# Nanobody mutations against the Nocardia molybdopterin converting factor small subunit

The surface covered by this nanobody (VHH) was a helical stretch and its neighbouring loops on the small subunit of molybdopterin converting factor from Nocardia. It was an acidic patch, with aspartates and glutamates set among valine, proline, phenylalanine and leucine side chains.

Target sequence: MTVRFVLPPSWPTLVGADLSELSTQATTIGQALTWLVDQHPIFGERIFDGERLAPWTIVCLNNTHILDLDTPIPAGDHELQIIPALVGG

Starting nanobody: QVQLVESGGALVQPGGSLRLSCAASGFTISGKYLRWYRQAPGKEREWVAGMDGRNGDTSYEDSVKGRFTISRDDARNTVYLQMNSLKPEDTAVYYCNVGYSGKYWGQGTQVTVSS

Backbone model:
């Protein structure tokens, strides 16, 4: 299962790199997201709050909002989009 | 207080073996995501190995696959990296990192592989 990342526009500037073709093989959402943090630790606290997905970040697999790290990724090619959530407070 | 302390780094000959330890205090490593990184002189820090503490799944950077093994001992609250068949290009400071967010870092332990 190939997952291509679509990241917030400001994230490539945080690491000073071109992340437009960032992809990995993963069987669950958690595997994909931990791989991303493995490669770019600065993203870790933006994606995770302790051991859970952060409330300030929305994660979508092919336009479906994902709430559970153990969500399986089906066969084929997929897009994993990370969107900052604008939460009051 | 949360702390990670790496140890076990040494000067070894090519082909040799080392086991690095990362002792955690102030929190438990059980169920957490575990990582090792390394940083060679003049290079950026790079990911080496990871383990999902919930299910034991492991992953490795391609150049260390088959030579390095990440493991843990929950009773000792310690993460390990067994390094076999060491090569000069493995020379680096090795860092432990714990948590899905990757928030907690150790100070590093030096591994030098030289004849």
């Amino acid at each position: 299962m190939t997952v291509r990342f679509v990241l917030p526009p400001s994230w490539p500037t945080l690491v000073g790199a071109d992340l437009s073709e960032l992809s990995t093989q993963a069987t669950t959402i958690g595997q994909a997201l931990t791989w991303l943090v493995d490669q770019h630790p600065i993203f870790g606290e933006r994606i995770f709050d302790g051991e859970r997905l952060a409330p300030w970040t929305i994660v979508c697999l092919n336009n479906t909002h994902i709430l559970d790290l153990d969500t399986p990724i089906p066969a084929g090619d997929h897009e994993l989009q990370i969107i900052p959530a604008l939460v009051g407070g | 207080q949360v702390q990670l302390v790496e140890s076990g780094g040494a000067l070894v000959q090519p082909g040799g073996s080392l086991r690095l330890s990362c002792a955690a205090s102030g929190f438990t490593i059980s169920g957490k995501y575990l990582r090792w990184y390394r940083q060679a002189p003049g290079k950026e820090r790079e990911w080496v190995a990871g383990m999902d503490g919930r299910n034991g799944d492991t992953s490795y950077e391609d150049s260390v696959k088959g030579r390095f093994t990440i493991s843990r001992d929950d009773a000792r609250n310690t993460v390990y990296l067994q390094m076999n068949s060491l090569k000069p290009e493995d020379t680096a400071v090795y860092y432990c990192n714990v948590g899905y967010s990757g928030k907690y870092w150790g100070q590093g332990t030096q591994v030098t592989v030289s004849s």

Residues are numbered sequentially along each chain, without an antibody numbering scheme. All structures were computed, and every effect came from comparing predicted interfaces rather than from measurement.

In the starting model, the target's helical part met binder Tyr33 at Thr34, Arg35 at Val37 and Asp38, and framework residues Tyr37, Trp47 and Trp105 around Asp38 and Pro41. Binder CDR3 residues Tyr100, Ser101 and Lys103 covered the region of target Glu45, Phe48 and Glu51. Binder Lys32 also lay against Glu51, and binder Arg54 paired with target Asp70. Each mutant was made from and compared with the current lead, initially this starting design.

## p.Arg54Gly and p.Ser59Glu

Together, the CDR2 mutations p.Arg54Gly and p.Ser59Glu were predicted to weaken binding greatly. Glycine gave up the salt bridge to target Asp70, while position 59 went from grazing target Asp38 to grazing Gln31 and Trp35. Asp38 gained a hydrogen bond from binder Tyr33 and lost that from Trp47. Removing a positive charge and adding a negative one probably suited the acidic surface poorly, although neither mutation was tested alone.

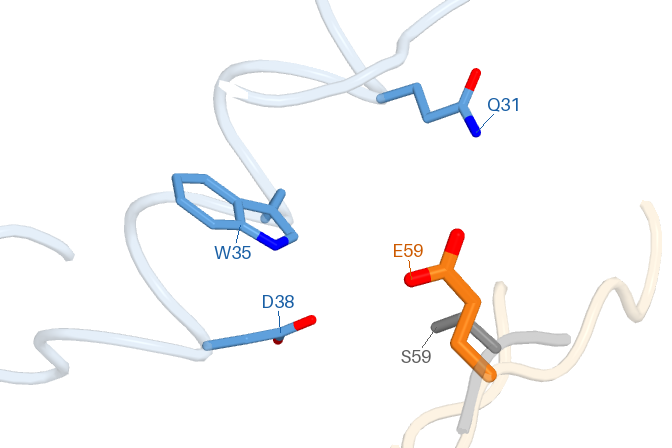
Close-up of p.Ser59Glu with target Gln31, Trp35 and Asp38, showing the old side chain in gray, the new one in orange and target residues in blue. In every panel, a dashed line is a polar contact in that particular model; the description keeps to bonds found in a majority of the models.

## p.Gly31Pro

Predicted binding was essentially unchanged by p.Gly31Pro in CDR1, and the mutation was not kept. Glycine had only brushed target Glu51, and proline made no lasting contact. Next door, binder Lys32 switched from packing against Glu51 to forming a salt bridge with it, without evident net benefit.

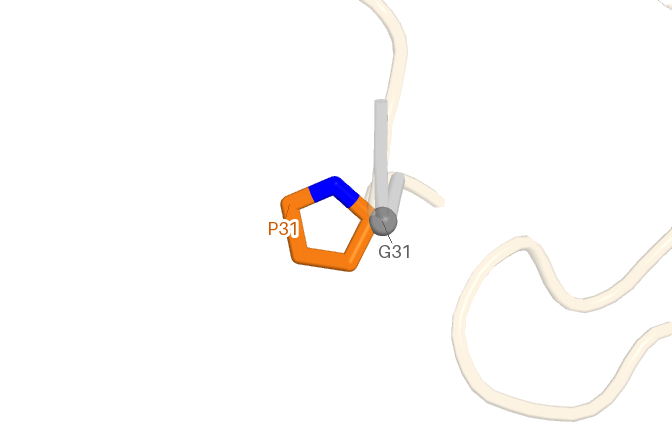
Close-up of p.Gly31Pro, with no target residue near enough to be drawn.

## p.Tyr100Asn and p.Ser101Ala

The calculation strongly disfavored the CDR3 pair p.Tyr100Asn and p.Ser101Ala. Tyrosine had rested against target Thr34, Phe48, Glu51 and Leu69. The shorter asparagine hydrogen-bonded to Glu51 and still met Phe48, but no longer reached Thr34 or Leu69. Alanine kept serine's packing against target Glu45 and Phe48, and binder Trp47 lost its hydrogen bond to Asp38. Reduced reach at 100 or the missing hydroxyl at 101 may have outweighed the new polar contacts.

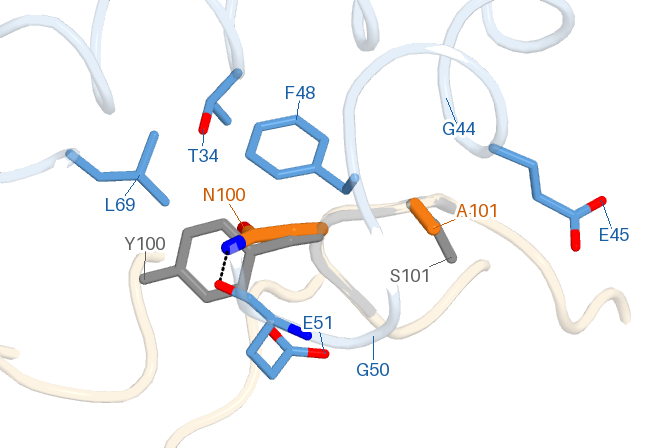
The mutations p.Tyr100Asn and p.Ser101Ala among target residues including Thr34, Glu45, Phe48, Glu51 and Leu69.

## p.Arg35Lys

The CDR1 mutation p.Arg35Lys was expected to reduce affinity sharply. Arginine had packed against target Val37 and Asp38 and formed a salt bridge with the latter; with lysine, the nanobody could not be placed reliably on the target. Since the charge was retained, the result suggested a need for arginine's longer reach or its flat guanidinium group, which can engage both oxygens of a carboxylate.

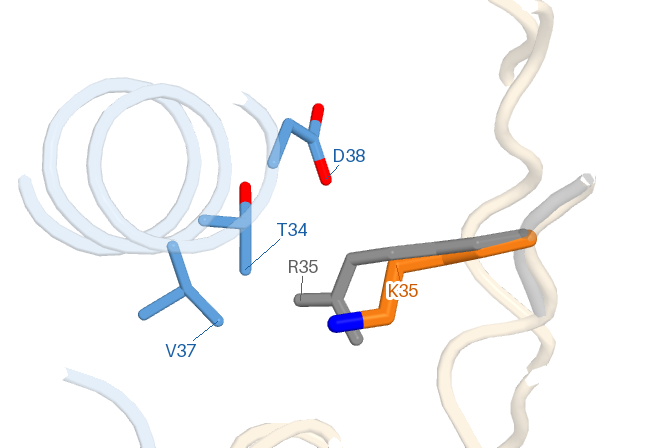
The p.Arg35Lys mutant laid onto the earlier design's pose, with target Thr34, Val37 and Asp38.

## p.Arg35Tyr

Predicted binding was also much reduced by p.Arg35Tyr. No dependable pose emerged, so the new contacts could not be read. Tyrosine offers bulk and a hydrogen-bonding hydroxyl, but these apparently could not stand in for arginine's salt bridge to target Asp38.

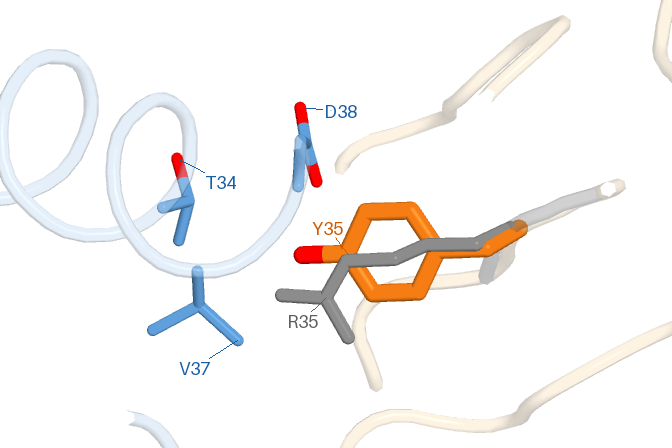
The p.Arg35Tyr mutant superimposed on the earlier pose, beside target Thr34, Val37 and Asp38.

## p.Ser101Asp

In CDR3, p.Ser101Asp was predicted to strengthen binding, and this mutant became the current lead. Aspartate preserved serine's packing against target Glu45 and Phe48 and added a hydrogen bond to the backbone of target Gly50. A carboxylate is a good acceptor for a backbone amide, which plausibly compensated for the like charge of nearby Glu45. The hydrogen bond from binder Trp47 to target Asp38 disappeared here too, suggesting that it was dispensable.

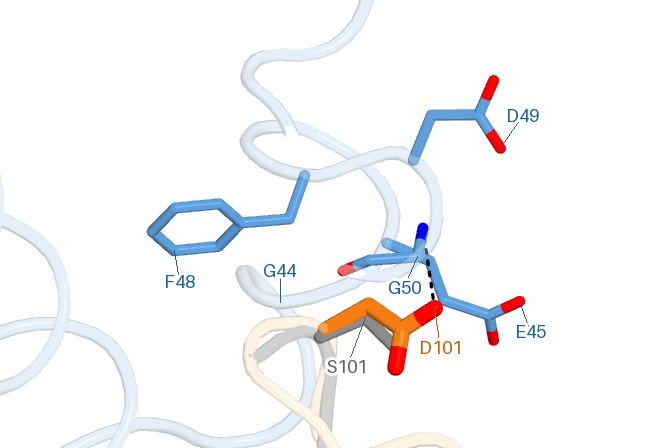
Close-up of p.Ser101Asp with target Gly44, Glu45, Phe48, Asp49 and Gly50.

## p.Asn55Thr

Added to the Asp101 lead, p.Asn55Thr left predicted binding about the same and was not carried forward. Neither residue at this CDR2 position made steady contact with the target. A hydrogen bond from the backbone of binder Tyr100 to target Glu51, present in the current lead, was lost at no apparent cost.

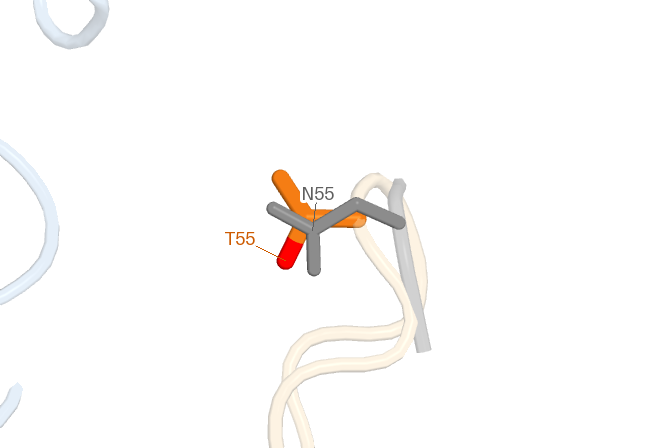
Close-up of p.Asn55Thr, where no target residue lies close enough to be shown.

## p.Arg35Pro and p.Lys103Arg

Combining p.Arg35Pro with p.Lys103Arg was predicted to impair binding severely. The model found no trustworthy arrangement of the complex. Proline could not supply the salt bridge to target Asp38 and may have distorted the binder's strand, whereas Lys103 had only skimmed target Glu45 in the current lead. Position 35 was the likelier cause, given the earlier single mutants, but this pair did not isolate it.

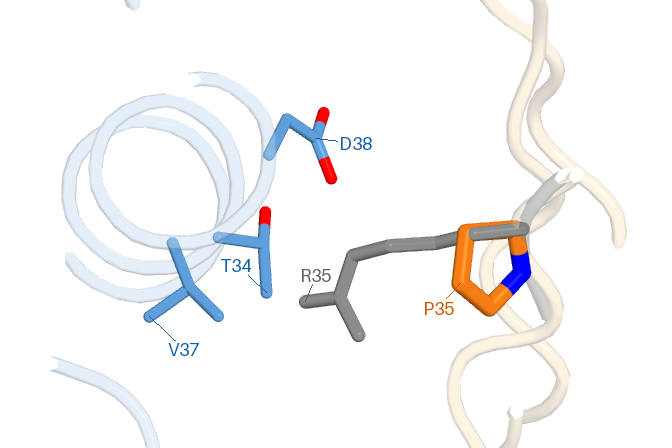
The p.Arg35Pro mutation overlaid on the earlier pose, with target Thr34, Val37 and Asp38.

## p.Arg35Tyr and p.Ser59Ile

The mutant carrying p.Arg35Tyr and p.Ser59Ile was heavily disfavored by the calculation. Both original residues had faced target Asp38, arginine closely and serine marginally, and the mutant had no reliable pose. Tyr35 had already fared badly alone, so isoleucine evidently did not rescue it, and its own effect remained unknown.

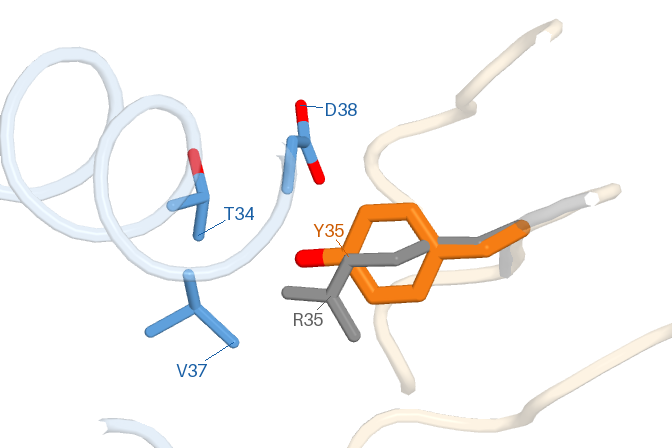
The p.Arg35Tyr mutation placed on the earlier design's pose, near target Thr34, Val37 and Asp38.

## p.Ser59Tyr and p.Tyr100Arg

Jointly, p.Ser59Tyr and p.Tyr100Arg were expected to enhance affinity, and both joined Asp101 in the current lead. Tyr59 packed against target Gln31, where serine had merely grazed Asp38. Arg100 gave up tyrosine's contact with target Leu69 but stayed against Phe48 and Glu51, adding a hydrogen bond to Thr34 and a salt bridge to Glu51. Elsewhere, binder Tyr33 gained hydrogen bonds to target Asp38 and, through its backbone, Glu51, while the backbones of binder Asp101 and target Gly50 became hydrogen-bonded.

Arginine seemed to suit this site by combining a long side chain for packing with a complementary charge. The gain could not, however, be divided between the two mutations.

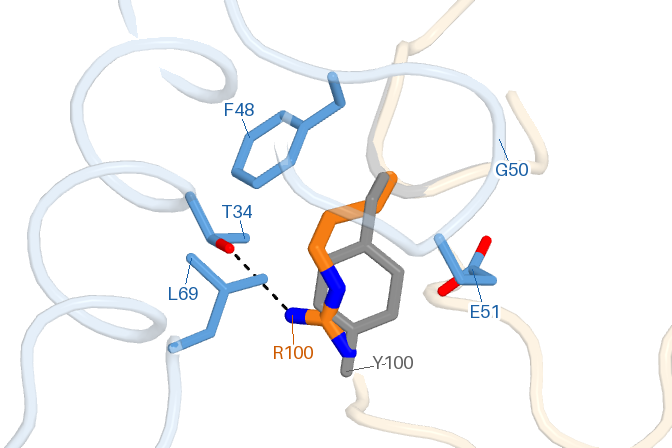
Close-up of p.Tyr100Arg with target Thr34, Phe48, Gly50, Glu51 and Leu69.

## p.Tyr59Leu

Predicted binding fell steeply with p.Tyr59Leu. The ring that had lain against target Gln31 was gone, and the complex could no longer be modelled with confidence. A branched aliphatic side chain may fit beside this polar residue less well than a flat ring does. Serine had supported a pose in earlier leads, so the lost contact alone did not readily explain so large an effect.

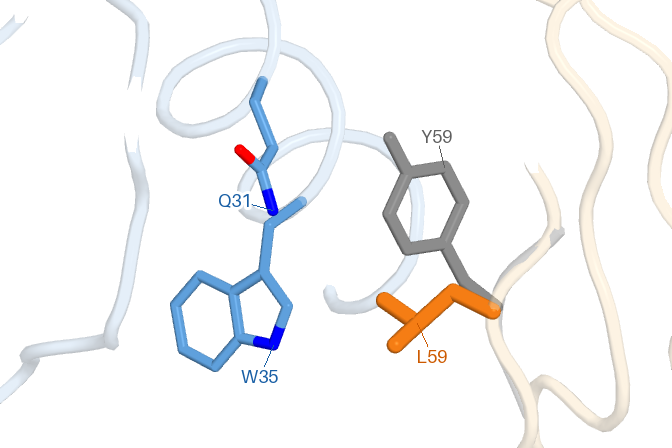
The p.Tyr59Leu mutant laid over the earlier pose, with target Gln31 and Trp35.

## p.Arg35Leu and p.Arg100Asn

The pairing of p.Arg35Leu and p.Arg100Asn was predicted to weaken binding drastically. Shorter, neutral residues replaced the arginines that had formed salt bridges with target Asp38 and Glu51, and the nanobody's placement became uncertain. Lost charge complementarity was a likely reason, though the share of each mutation was unresolved.

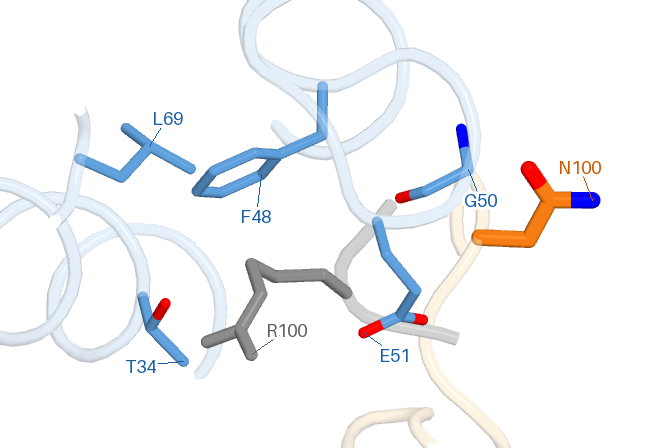
The p.Arg100Asn mutation on the earlier design's pose, with target Thr34, Phe48, Gly50, Glu51 and Leu69.

## p.Asp101Leu

A large reduction in affinity was expected from p.Asp101Leu. Leucine still packed against target Glu45, Phe48 and Gly50 and removed the like-charge pairing with Glu45. It lost aspartate's side-chain hydrogen bond to the Gly50 backbone, however, along with the backbone-to-backbone bonds to Glu45 and Gly50. Binder Tyr37 also lost its hydrogen bond to the target Val37 backbone and its packing against Asp38. Polar anchoring of CDR3 thus appeared to matter more than hydrophobic bulk or relief of repulsion.

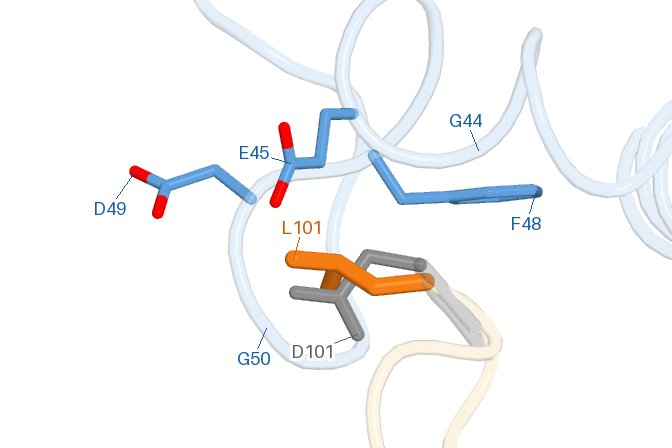
Close-up of p.Asp101Leu beside target Gly44, Glu45, Phe48, Asp49 and Gly50.

## p.Arg100Thr

On its own, p.Arg100Thr was predicted to impair binding greatly. No convincing pose was obtained. Short, neutral threonine presumably could not span target Thr34, Phe48 and Glu51 as arginine had. Because uncharged tyrosine had served in earlier leads and both asparagine-containing mutants had fared poorly, reach seemed important here as well as any benefit from charge.

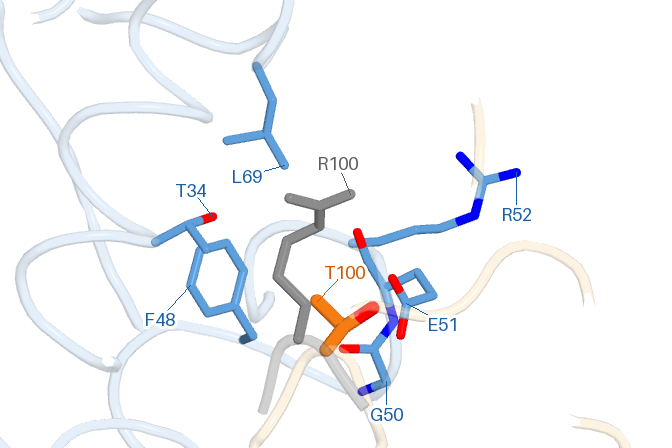
The p.Arg100Thr mutant overlaid on the earlier pose, with target residues including Thr34, Phe48, Glu51 and Leu69.

## p.Tyr33His and p.Asp101Thr

With p.Tyr33His and p.Asp101Thr, predicted binding was greatly reduced. Histidine kept the contact with target Thr34 and the hydrogen bond to Asp38, but lost the packing against Asp38 and the backbone hydrogen bond to Glu51. Threonine stayed against target Phe48 and Gly50 without aspartate's hydrogen bonds or its packing against Glu45. Binder Lys103 gained a salt bridge to Glu45, while binder Tyr37 lost its bond to the target Val37 backbone. Either mutation could have loosened the interface by more than the new salt bridge restored.

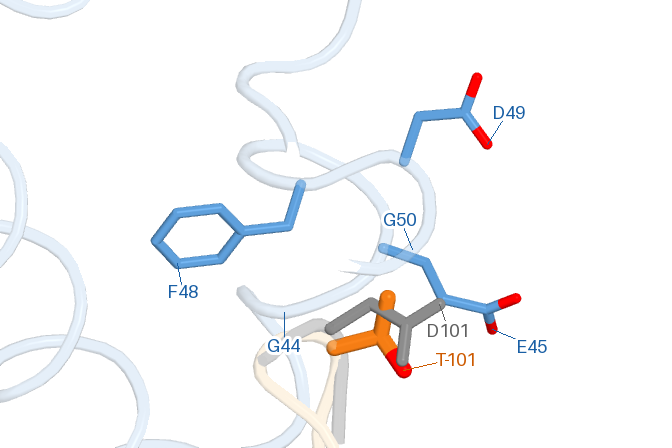
Close-up of p.Asp101Thr with target Gly44, Glu45, Phe48, Asp49 and Gly50.

## p.Lys32Tyr

The CDR1 mutation p.Lys32Tyr was strongly disfavored by the calculation. Lysine had rested against target Glu51, and the tyrosine mutant gave no reliable binding geometry. A flexible, positive side chain may suit the space beside that glutamate better than a rigid ring, although the modest original contact did not fully account for the size of the loss.

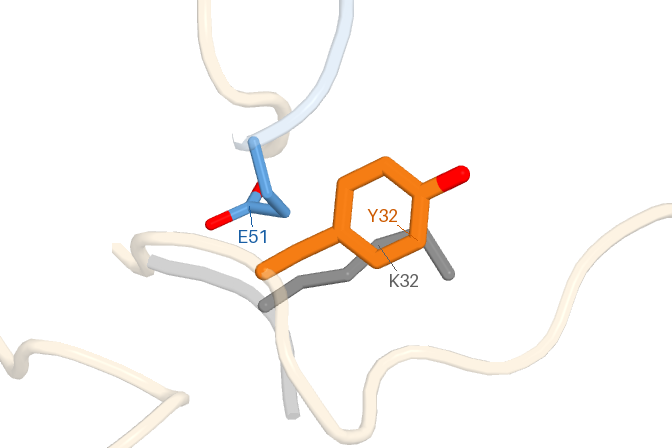
The p.Lys32Tyr mutant superimposed on the earlier pose, next to target Glu51.

## p.Gly31Asp

No appreciable change in affinity was expected from p.Gly31Asp, and the current lead was retained. Like glycine, aspartate made only glancing contact with target Glu51. Together with the proline result, this suggested that position 31 was peripheral enough to tolerate even a negative charge.

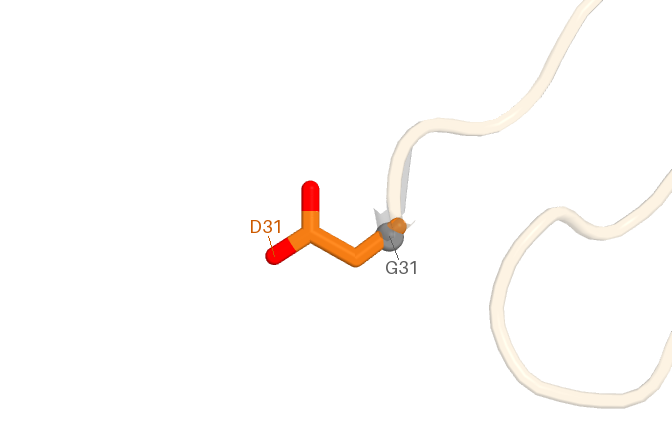
Close-up of p.Gly31Asp, with no target residue within drawing distance.

## p.Tyr33Ala

Truncation by p.Tyr33Ala was predicted to weaken binding severely. It removed the ring that had packed against target Thr34 and Asp38 and the hydroxyl that had bonded to Asp38, leaving the pose undetermined. As the histidine-containing mutant had also fared poorly, this site probably favored a full-sized ring along with a hydrogen-bond donor.

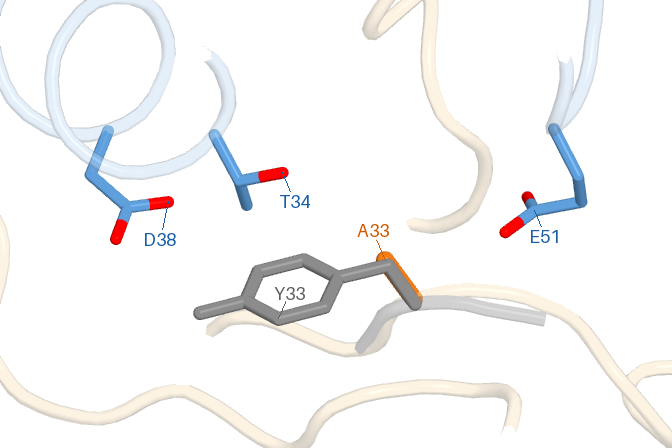
The p.Tyr33Ala mutant laid onto the earlier pose, with target Thr34, Asp38 and Glu51.

## The design with p.Ser59Tyr, p.Tyr100Arg and p.Ser101Asp

The best design overall carried p.Ser59Tyr, p.Tyr100Arg and p.Ser101Asp. Its predicted binding was greatly improved over the start, and its interface was modelled with confidence.

Final sequence: QVQLVESGGALVQPGGSLRLSCAASGFTISGKYLRWYRQAPGKEREWVAGMDGRNGDTYYEDSVKGRFTISRDDARNTVYLQMNSLKPEDTAVYYCNVGRDGKYWGQGTQVTVSS

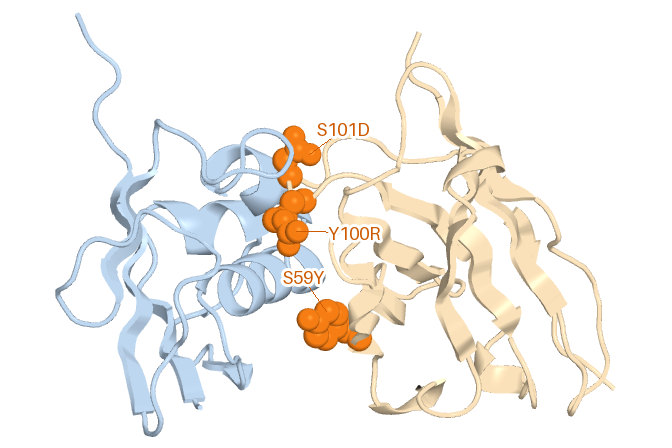
The whole final complex, with the target in pale blue, the binder in pale orange and side chains that differ from the start as orange spheres.

Against the target's helical part, the predictions favored arginine at binder position 35 and tyrosine at 33, both engaging target Asp38, with Tyr59 against target Gln31. Framework Tyr37, Trp47 and Trp105 completed this face but were never mutated. Against the loops, they favored a long residue at 100, with arginine pairing with target Glu51, lysine at 32 beside that same glutamate, and aspartate at 101 to hydrogen-bond to the target Gly50 backbone. Binder Arg54, opposite target Asp70, seemed worth keeping, though it was never changed alone. Positions 31 and 55 tolerated the mutations tried.

The predictions argued against replacing Arg35, even with lysine, shortening the side chains at 33 or 100, placing leucine at 59 or 101, or placing tyrosine at 32. Overall they favored long, positive side chains facing the target's carboxylates, and an acidic residue where it had a backbone partner to bond with.